# Side-chain substitutions in a minibinder against UPF0235 protein DD725_08805

The target is the bacterial UPF0235 protein DD725_08805.

Target sequence: MTNSNSSKSKLPFLTEGKDGIVLKLYIQPRASKNEIAGIHDNSALKIRLTSPPVDGAANSACIKFLAAILGIRKNQIEITVGQKSRVKLVQITGRLLEEVENSLLEYL

Starting binder sequence: NNLTEEEREELEERQDEYMRISSRLVDQIREVDRRRFEGEEDEELSKKLEKEYKELKAQLNAVDAVLEVLNRALQ

Backbone model:
């Protein structure tokens, strides 16, 4: 019987928060293409984005990219903190932790 | 933008400092949010954790306001 502590994932950048799945990101802007680029500092999912790092463009590109990767709608994804930083928390709703894990593992 | 090399370097150092503070607050917020999830059925703990979560987010908002100014100056 597994431990009922479902708040933590095998992936260091995923946890379960009160309002949904919490994904810690490290954003690298001005890249040649949008892509998942591994794990940053053993704690965050590294994402390269083509967008410039200004005026929230990276935030919008981040949400759009994640929505496509996870096969969900943009309104299921919210940047909850770190809007002005390369390190961000994103909240994902409408998916189970294991579903998000499996989707992201395909790119790691 | 007519920053001298010295002025730009100083602003970049200040930006790095605040980004480190932001990163630390992000980690704290994530841990408190995880505890909010685990303590969901404990009303007293939930109220305490909710207050802490809001306080940390307010601190990060203040840091973000400084970062917004620094980001614009270095733009």
């Amino acid at each position: 019987m597994t431990n009922s502590n479902s708040s933590k994932s095998k992936l260091p950048f995923l946890t379960e928060g009160k309002d949904g799945i919490v994904l810690k990101l490290y954003i690298q802007p001005r890249a040649s293409k949008n892509e998942i680029a591994g794990i940053h500092d053993n704690s965050a999912l590294k994402i390269r984005l083509t967008s410039p790092p200004v005026d929230g463009a990276a935030n919008s590109a981040c949400i759009k990219f994640l929505a496509a990767i996870l096969g969900i709608r943009k309104n299921q994804i919210e940047i909850t903190v770190g809007q002005k930083s390369r390190v961000k928390l994103v909240q994902i709703t409408g998916r189970l932790l294991e579903e998000v894990e499996n989707s992201l593992l395909e790119y790691l | 933008n007519n920053l001298t090399e010295e002025e730009r370097e100083e602003l970049e150092e200040r930006q790095d400092e605040y980004m480190r503070i932001s990163s630390r607050l992000v980690d704290q917020i994530r841990e408190v949010d995880r505890r909010r999830f685990e303590g969901e059925e404990d009303e007293e703990l939930s109220k305490k954790l909710e207050k802490e979560y809001k306080e940390l987010k307010a601190q990060l908002n203040a840091v973000d306001a400084v970062l917004e100014v620094l980001n614009r100056a270095l733009q």

All structures and binding changes described here are computational predictions, not experimental observations.

Candidate 1. D33N, made in the starting binder, our initial template, sharply decreases predicted affinity. In the binder's first helix, Asp33 rests against target Gly17 and hydrogen-bonds to the backbone of target Lys18. Asn33 holds no lasting contact, and binder Ile29 loses target Leu89. Since the two side chains are similar in size, the charged carboxylate probably matters as a hydrogen-bond acceptor.

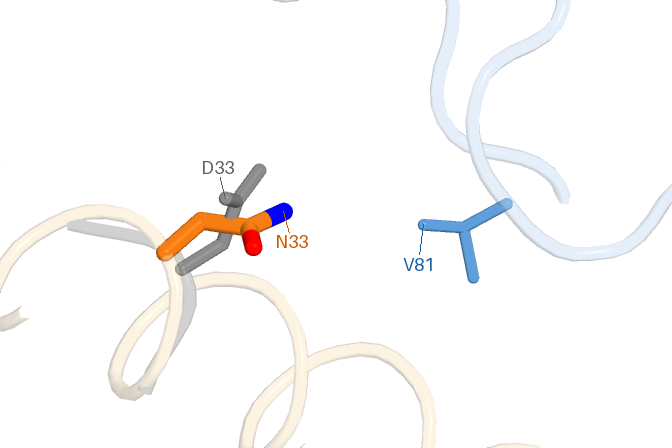
D33N near target Val81, with the old binder overlaid on the new pose; in close-ups the old side chain is gray, the new one orange and target residues blue. These views use one predicted model apiece and draw its polar contacts as dashes; the description keeps to bonds found in a majority of the models.

Candidate 2. F37G is predicted to impair binding. Phe37, in the first helix, covers target Ser7, Glu16, Gly17 and Lys18, whereas glycine only grazes the last two. Binder Glu38 also loses its hydrogen bond to target Ser7. The broad aromatic ring appears to supply a contact surface that bare backbone cannot replace.

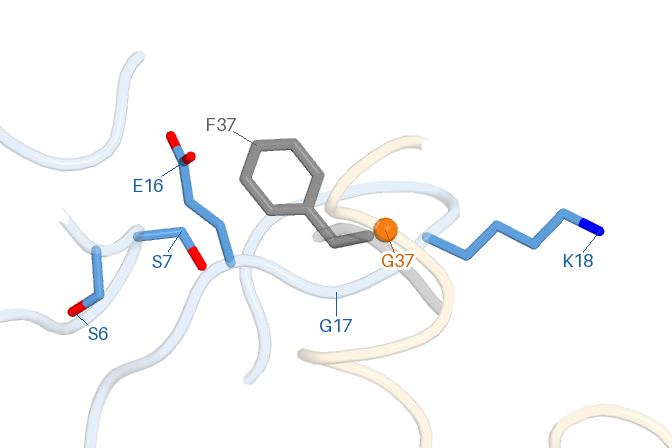
F37G with target Ser6, Ser7, Glu16, Gly17 and Lys18.

Candidate 3. With E50R, predicted affinity decreases. Glu50, in the second helix, only brushes target Lys18, and arginine finds no stable partner. The salt bridge from binder Arg36 to target Asp19 also disappears. Placing a positive charge near a lysine may be unfavorable even without close contact.

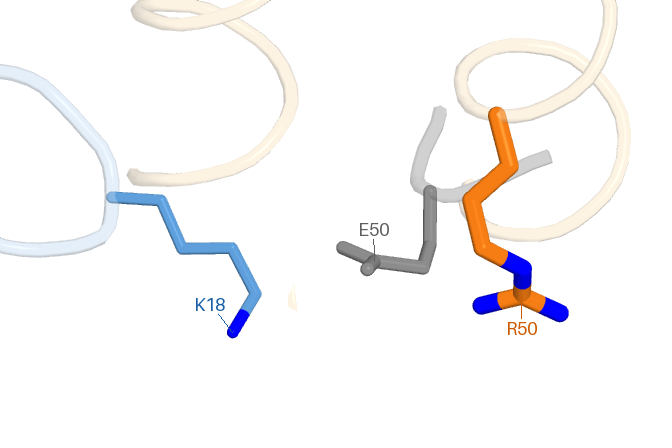
E50R with target Lys18.

Candidate 4. D64K is expected to reduce affinity greatly. Asp64, in the second helix, lies against target Lys84, so this substitution would bring like charges together. Repulsion is plausible, but the complex cannot be modelled with confidence, leaving the new contacts unknown.

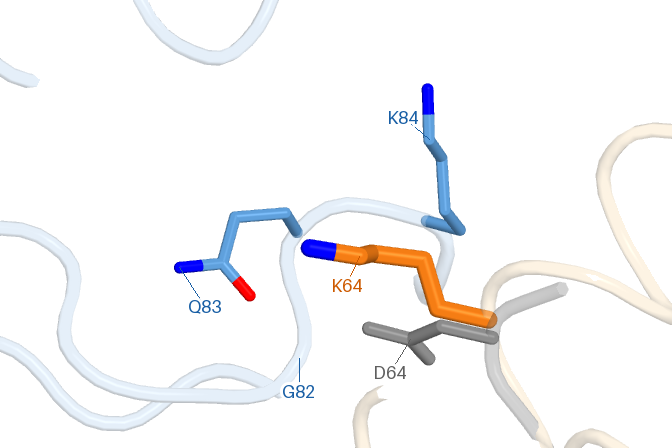
D64K overlaid on the template's pose, with target Gly82, Gln83 and Lys84.

Candidate 5. V26T leaves predicted affinity essentially unchanged, so the template stays. Threonine is shaped much like valine and preserves this first-helix position's contacts with target Val87 and Leu89. Its hydroxyl adds a hydrogen bond to target Lys24, while binder Ile29 loses target Val81. An extra hydrogen bond need not bring a net gain.

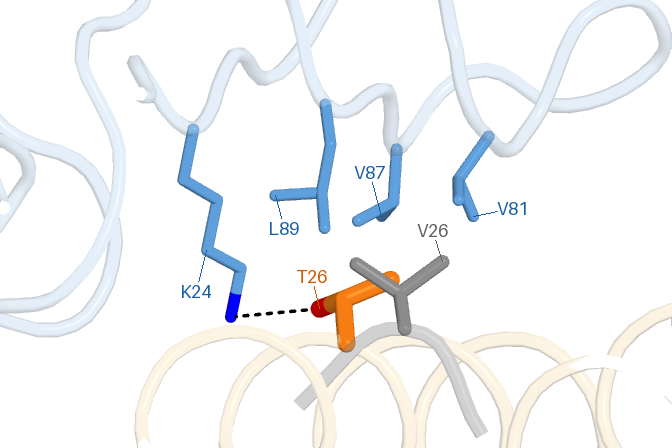
V26T with target Lys24, Val81, Val87 and Leu89.

Candidate 6. The R30A variant is predicted to bind much worse. From the first helix, Arg30 stretches across target Thr15, Val22, Lys24 and Leu89 and hydrogen-bonds to the backbone of Pro12. Alanine reaches only Leu89. The long arginine seems to fill this stretch of the target's strands well enough to outweigh its proximity to the positive Lys24.

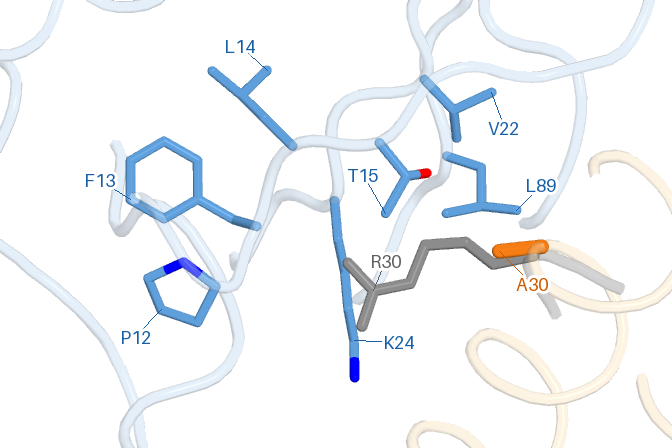
R30A with target Pro12, Thr15, Val22, Lys24 and Leu89.

Candidate 7. D33R strongly decreases predicted affinity. No reliable bound arrangement emerges, so the explanation is tentative. Arginine is much larger than aspartate and donates hydrogen bonds rather than accepting them, which would make it a poor replacement against target Gly17 and the Lys18 backbone.

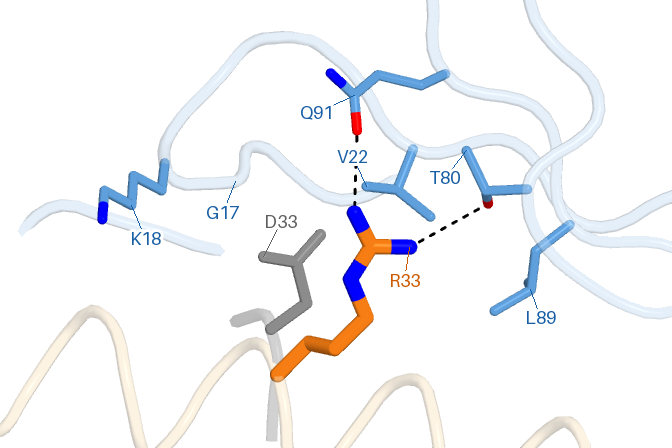
D33R with target Gly17, Lys18, Val22 and Leu89.

Candidate 8. R36I has little effect on predicted binding and is not carried forward. Arg36, in the first helix, forms a salt bridge with target Asp19 but also leans against the like-charged Lys18. Isoleucine keeps the Lys18 contact and gives up both the attraction and the repulsion, which may roughly cancel.

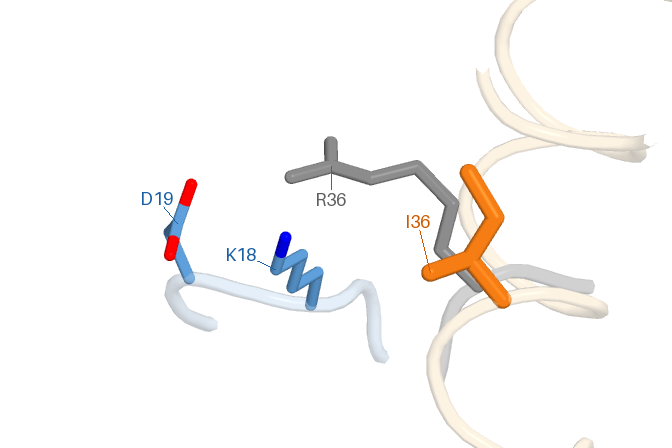
R36I with target Lys18 and Asp19.

Candidate 9. R30E is expected to reduce affinity. Glutamate forms a salt bridge with target Lys24 and still touches Leu89, but loses arginine's contacts with Pro12, Thr15 and Val22. The binder shifts, and its Asp33 lets go of target Gly17 and Lys18. Matching a nearby charge apparently cannot repay these losses.

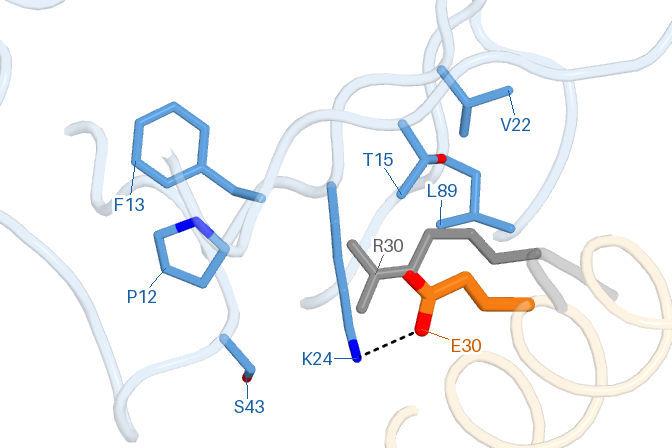
R30E with target Pro12, Thr15, Val22, Lys24 and Leu89.

Candidate 10. With K57R, predicted affinity increases, and this variant becomes the template. Lys57, in the second helix, sits against target Val81. Arginine retains that contact and adds a hydrogen bond to the backbone of target Thr80. The charge is unchanged, so the benefit probably comes from the reach and hydrogen-bonding geometry of the guanidinium group.

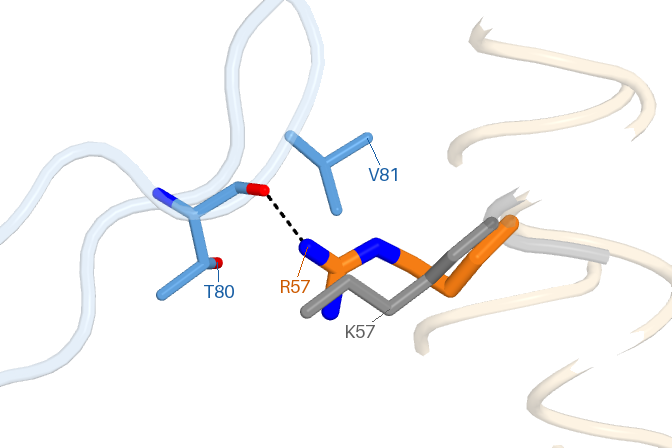
K57R with target Thr80 and Val81.

Candidate 11. D64W, made in the new template, is predicted to impair binding severely. The model cannot place the binder reliably, so no new contacts can be assigned. A bulky, uncharged indole may fit poorly where the small aspartate meets the target loop carrying Lys84.

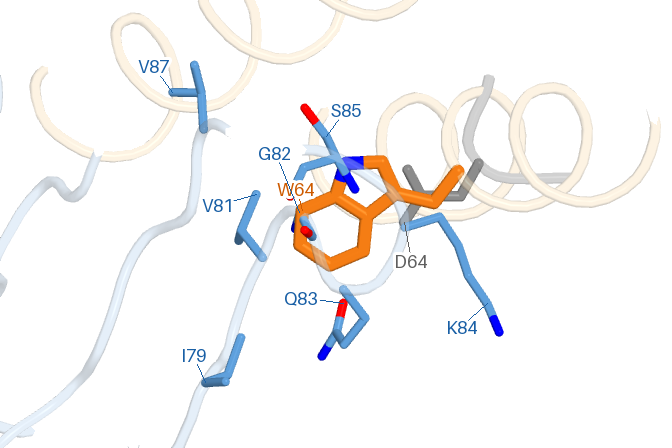
D64W overlaid on the template's pose, with target Val81, Gly82, Gln83, Lys84 and Ser85.

Candidate 12. D64Q causes a large decrease in predicted affinity. Again the bound arrangement is uncertain. Glutamine is neither positive nor very bulky, so repulsion or a large ring cannot explain every result here. Lysine, tryptophan and glutamine all lengthen the side chain and remove its negative charge; either change could matter beside target Lys84.

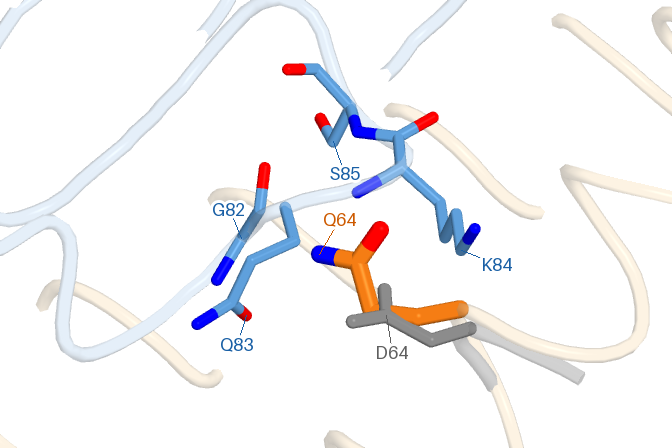
D64Q overlaid on the template's pose, with target Gly82, Gln83, Lys84 and Ser85.

Candidate 13. R36W is predicted to bind far worse. Like isoleucine, tryptophan touches target Lys18 without bridging to Asp19, so the missing salt bridge is an unlikely explanation. Distant contacts also vanish, including binder Met19 with target Ser85 and binder Asp64 with target Lys84. The large ring may disturb how the whole binder sits.

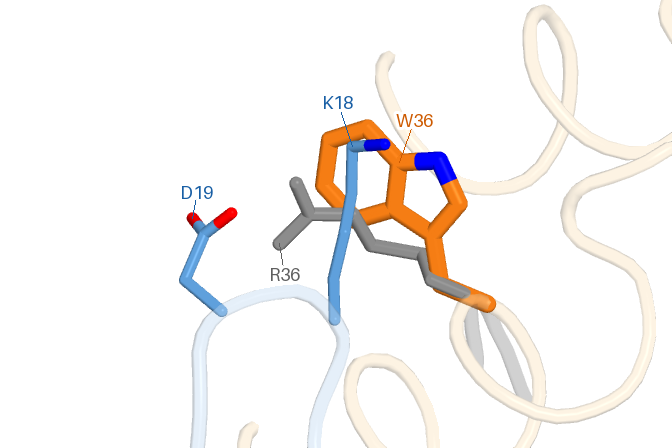
R36W with target Lys18 and Asp19.

Candidate 14. R30M is expected to reduce affinity. Methionine reproduces arginine's contacts with target Thr15, Val22, Lys24 and Leu89 and adds Phe13, but cannot donate the hydrogen bond to the Pro12 backbone. This suggests that arginine's polar tip contributes along with its long stem.

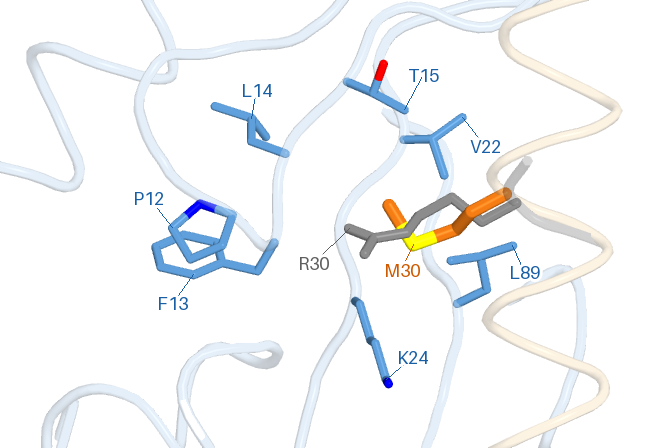
R30M with target Pro12, Phe13, Thr15, Val22, Lys24 and Leu89.

Candidate 15. With R30V, predicted affinity decreases steeply. The complex is too uncertain for its contacts to be read. Across this position, however, the short alanine and valine cost more than the longer glutamate and methionine, suggesting that the side chain needs length to reach across the target's strands.

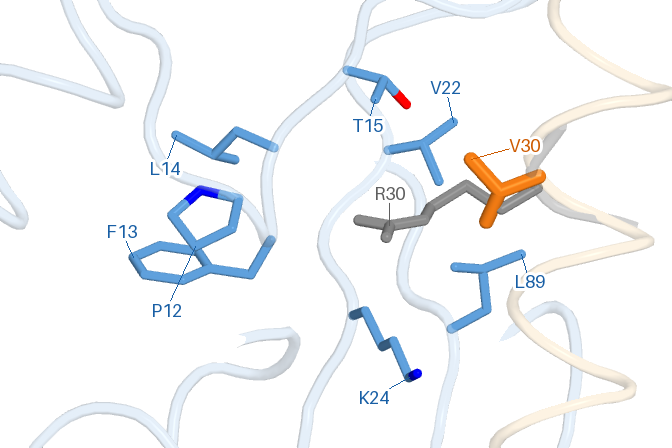
R30V with target Pro12, Thr15, Val22, Lys24 and Leu89.

Candidate 16. E50R, now in the template carrying K57R, is again predicted to impair binding. Arginine makes no persistent contact where glutamate skims target Lys18. Binder Ser23 gains hydrogen bonding to target Lys24, while binder Leu60 loses target Val81. The same outcome in both templates supports the inference that positive charge is unfavorable here.

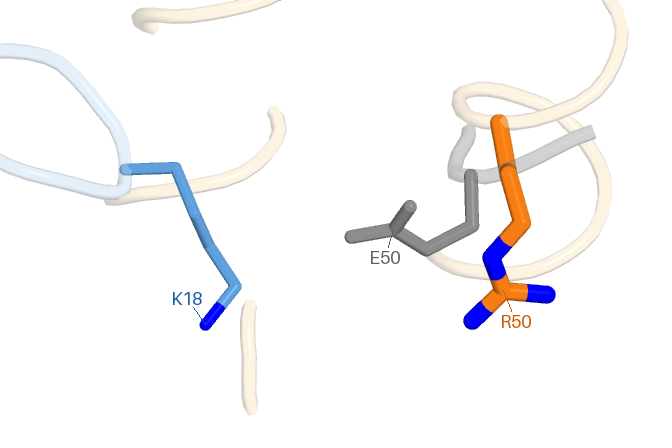
E50R in the K57R template, with target Lys18.

Candidate 17. M19E is expected to enhance affinity, and it joins K57R in the template. Met19, in the first helix, simply rests against target Ser85. Glutamate contacts both Ser85 and Arg86, hydrogen-bonding to the serine and to the arginine's backbone, and binder Leu67 also comes against Ser85. A carboxylate seems better suited than a nonpolar side chain to this polar, positively charged loop.

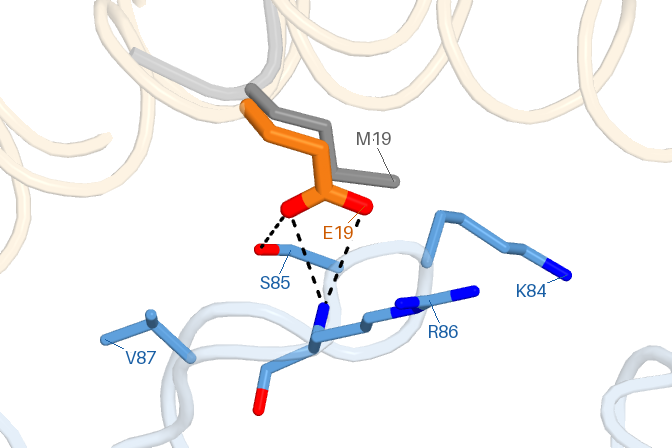
M19E with target Lys84, Ser85, Arg86 and Val87.

Candidate 18. For E50D, predicted binding is about the same, and the template keeps glutamate. In this template Glu50 forms a salt bridge with target Lys18, and the shorter aspartate preserves it, although binder Phe37 loses contact with that lysine. Charge appears to matter more than exact length at this position.

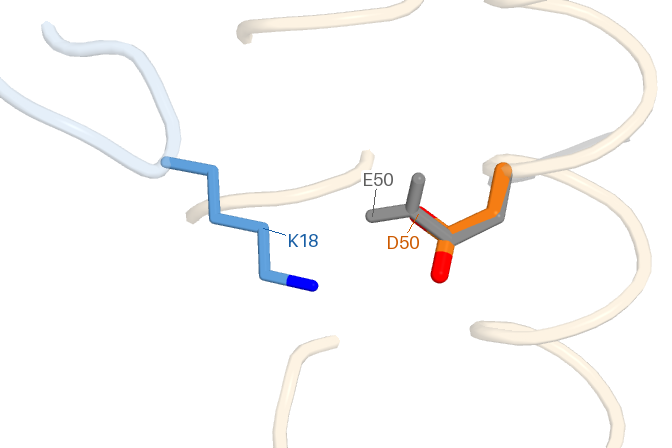
E50D with target Lys18.

Candidate 19. E40I makes no appreciable difference to predicted affinity and is not retained. Position 40 lies in the loop between the binder's helices, where neither glutamate nor isoleucine keeps contact with the target. That likely explains why so large a chemical change has so little effect.

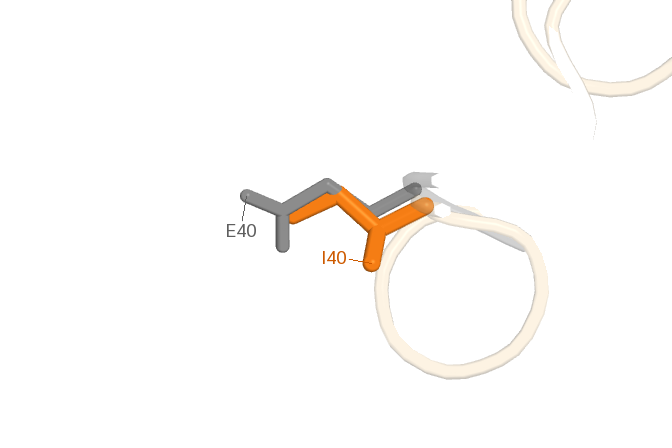
E40I, with no target residue close enough to be drawn.

The best design is candidate 17, which carries M19E+K57R. It is predicted to bind far better than the starting binder, and its interface is modelled with confidence.

Final binder sequence: NNLTEEEREELEERQDEYERISSRLVDQIREVDRRRFEGEEDEELSKKLEKEYKELRAQLNAVDAVLEVLNRALQ

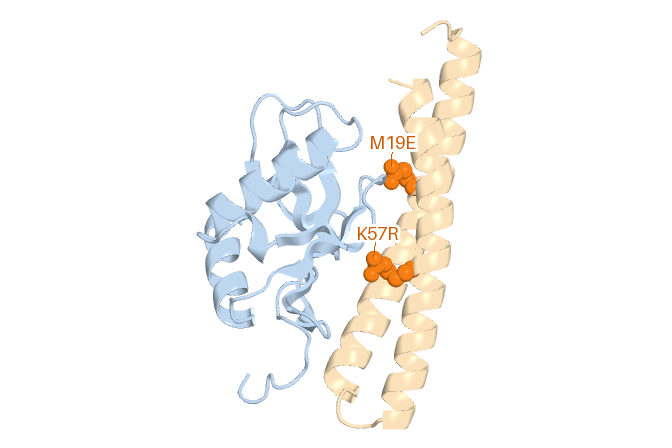
The final complex, with the target pale blue, the binder pale orange and the side chains that differ from the start as orange spheres.

Against this target, the predictions favor side chains that hydrogen-bond to its backbone while also making close surface contact. Binder Arg30 does this at target Pro12, Asp33 at Lys18, Arg57 at Thr80 and Glu19 at Arg86. Position 30 needs both length and a polar tip, and position 33 prefers aspartate even to its closest neutral analogue.

The predictions also favor acidic residues facing the target's basic loops: Glu19 by Arg86, Asp64 by Lys84, and glutamate or aspartate at position 50 by Lys18. Binder Phe37 supplies a broad ring over target Ser7 and Glu16 to Lys18. Binder Val26, Ile29 and Leu60 cover the hydrophobic patch formed by target Val81, Val87 and Leu89, although only position 26 is varied here, and it accepts threonine.

Binder position 36 tolerates isoleucine, as does position 40. The changes to avoid, on these predictions, are shortening or reversing the charge of Arg30, removing the ring of Phe37, putting tryptophan at 36 or arginine at 50, and replacing Asp33 or Asp64 with neutral or positive side chains.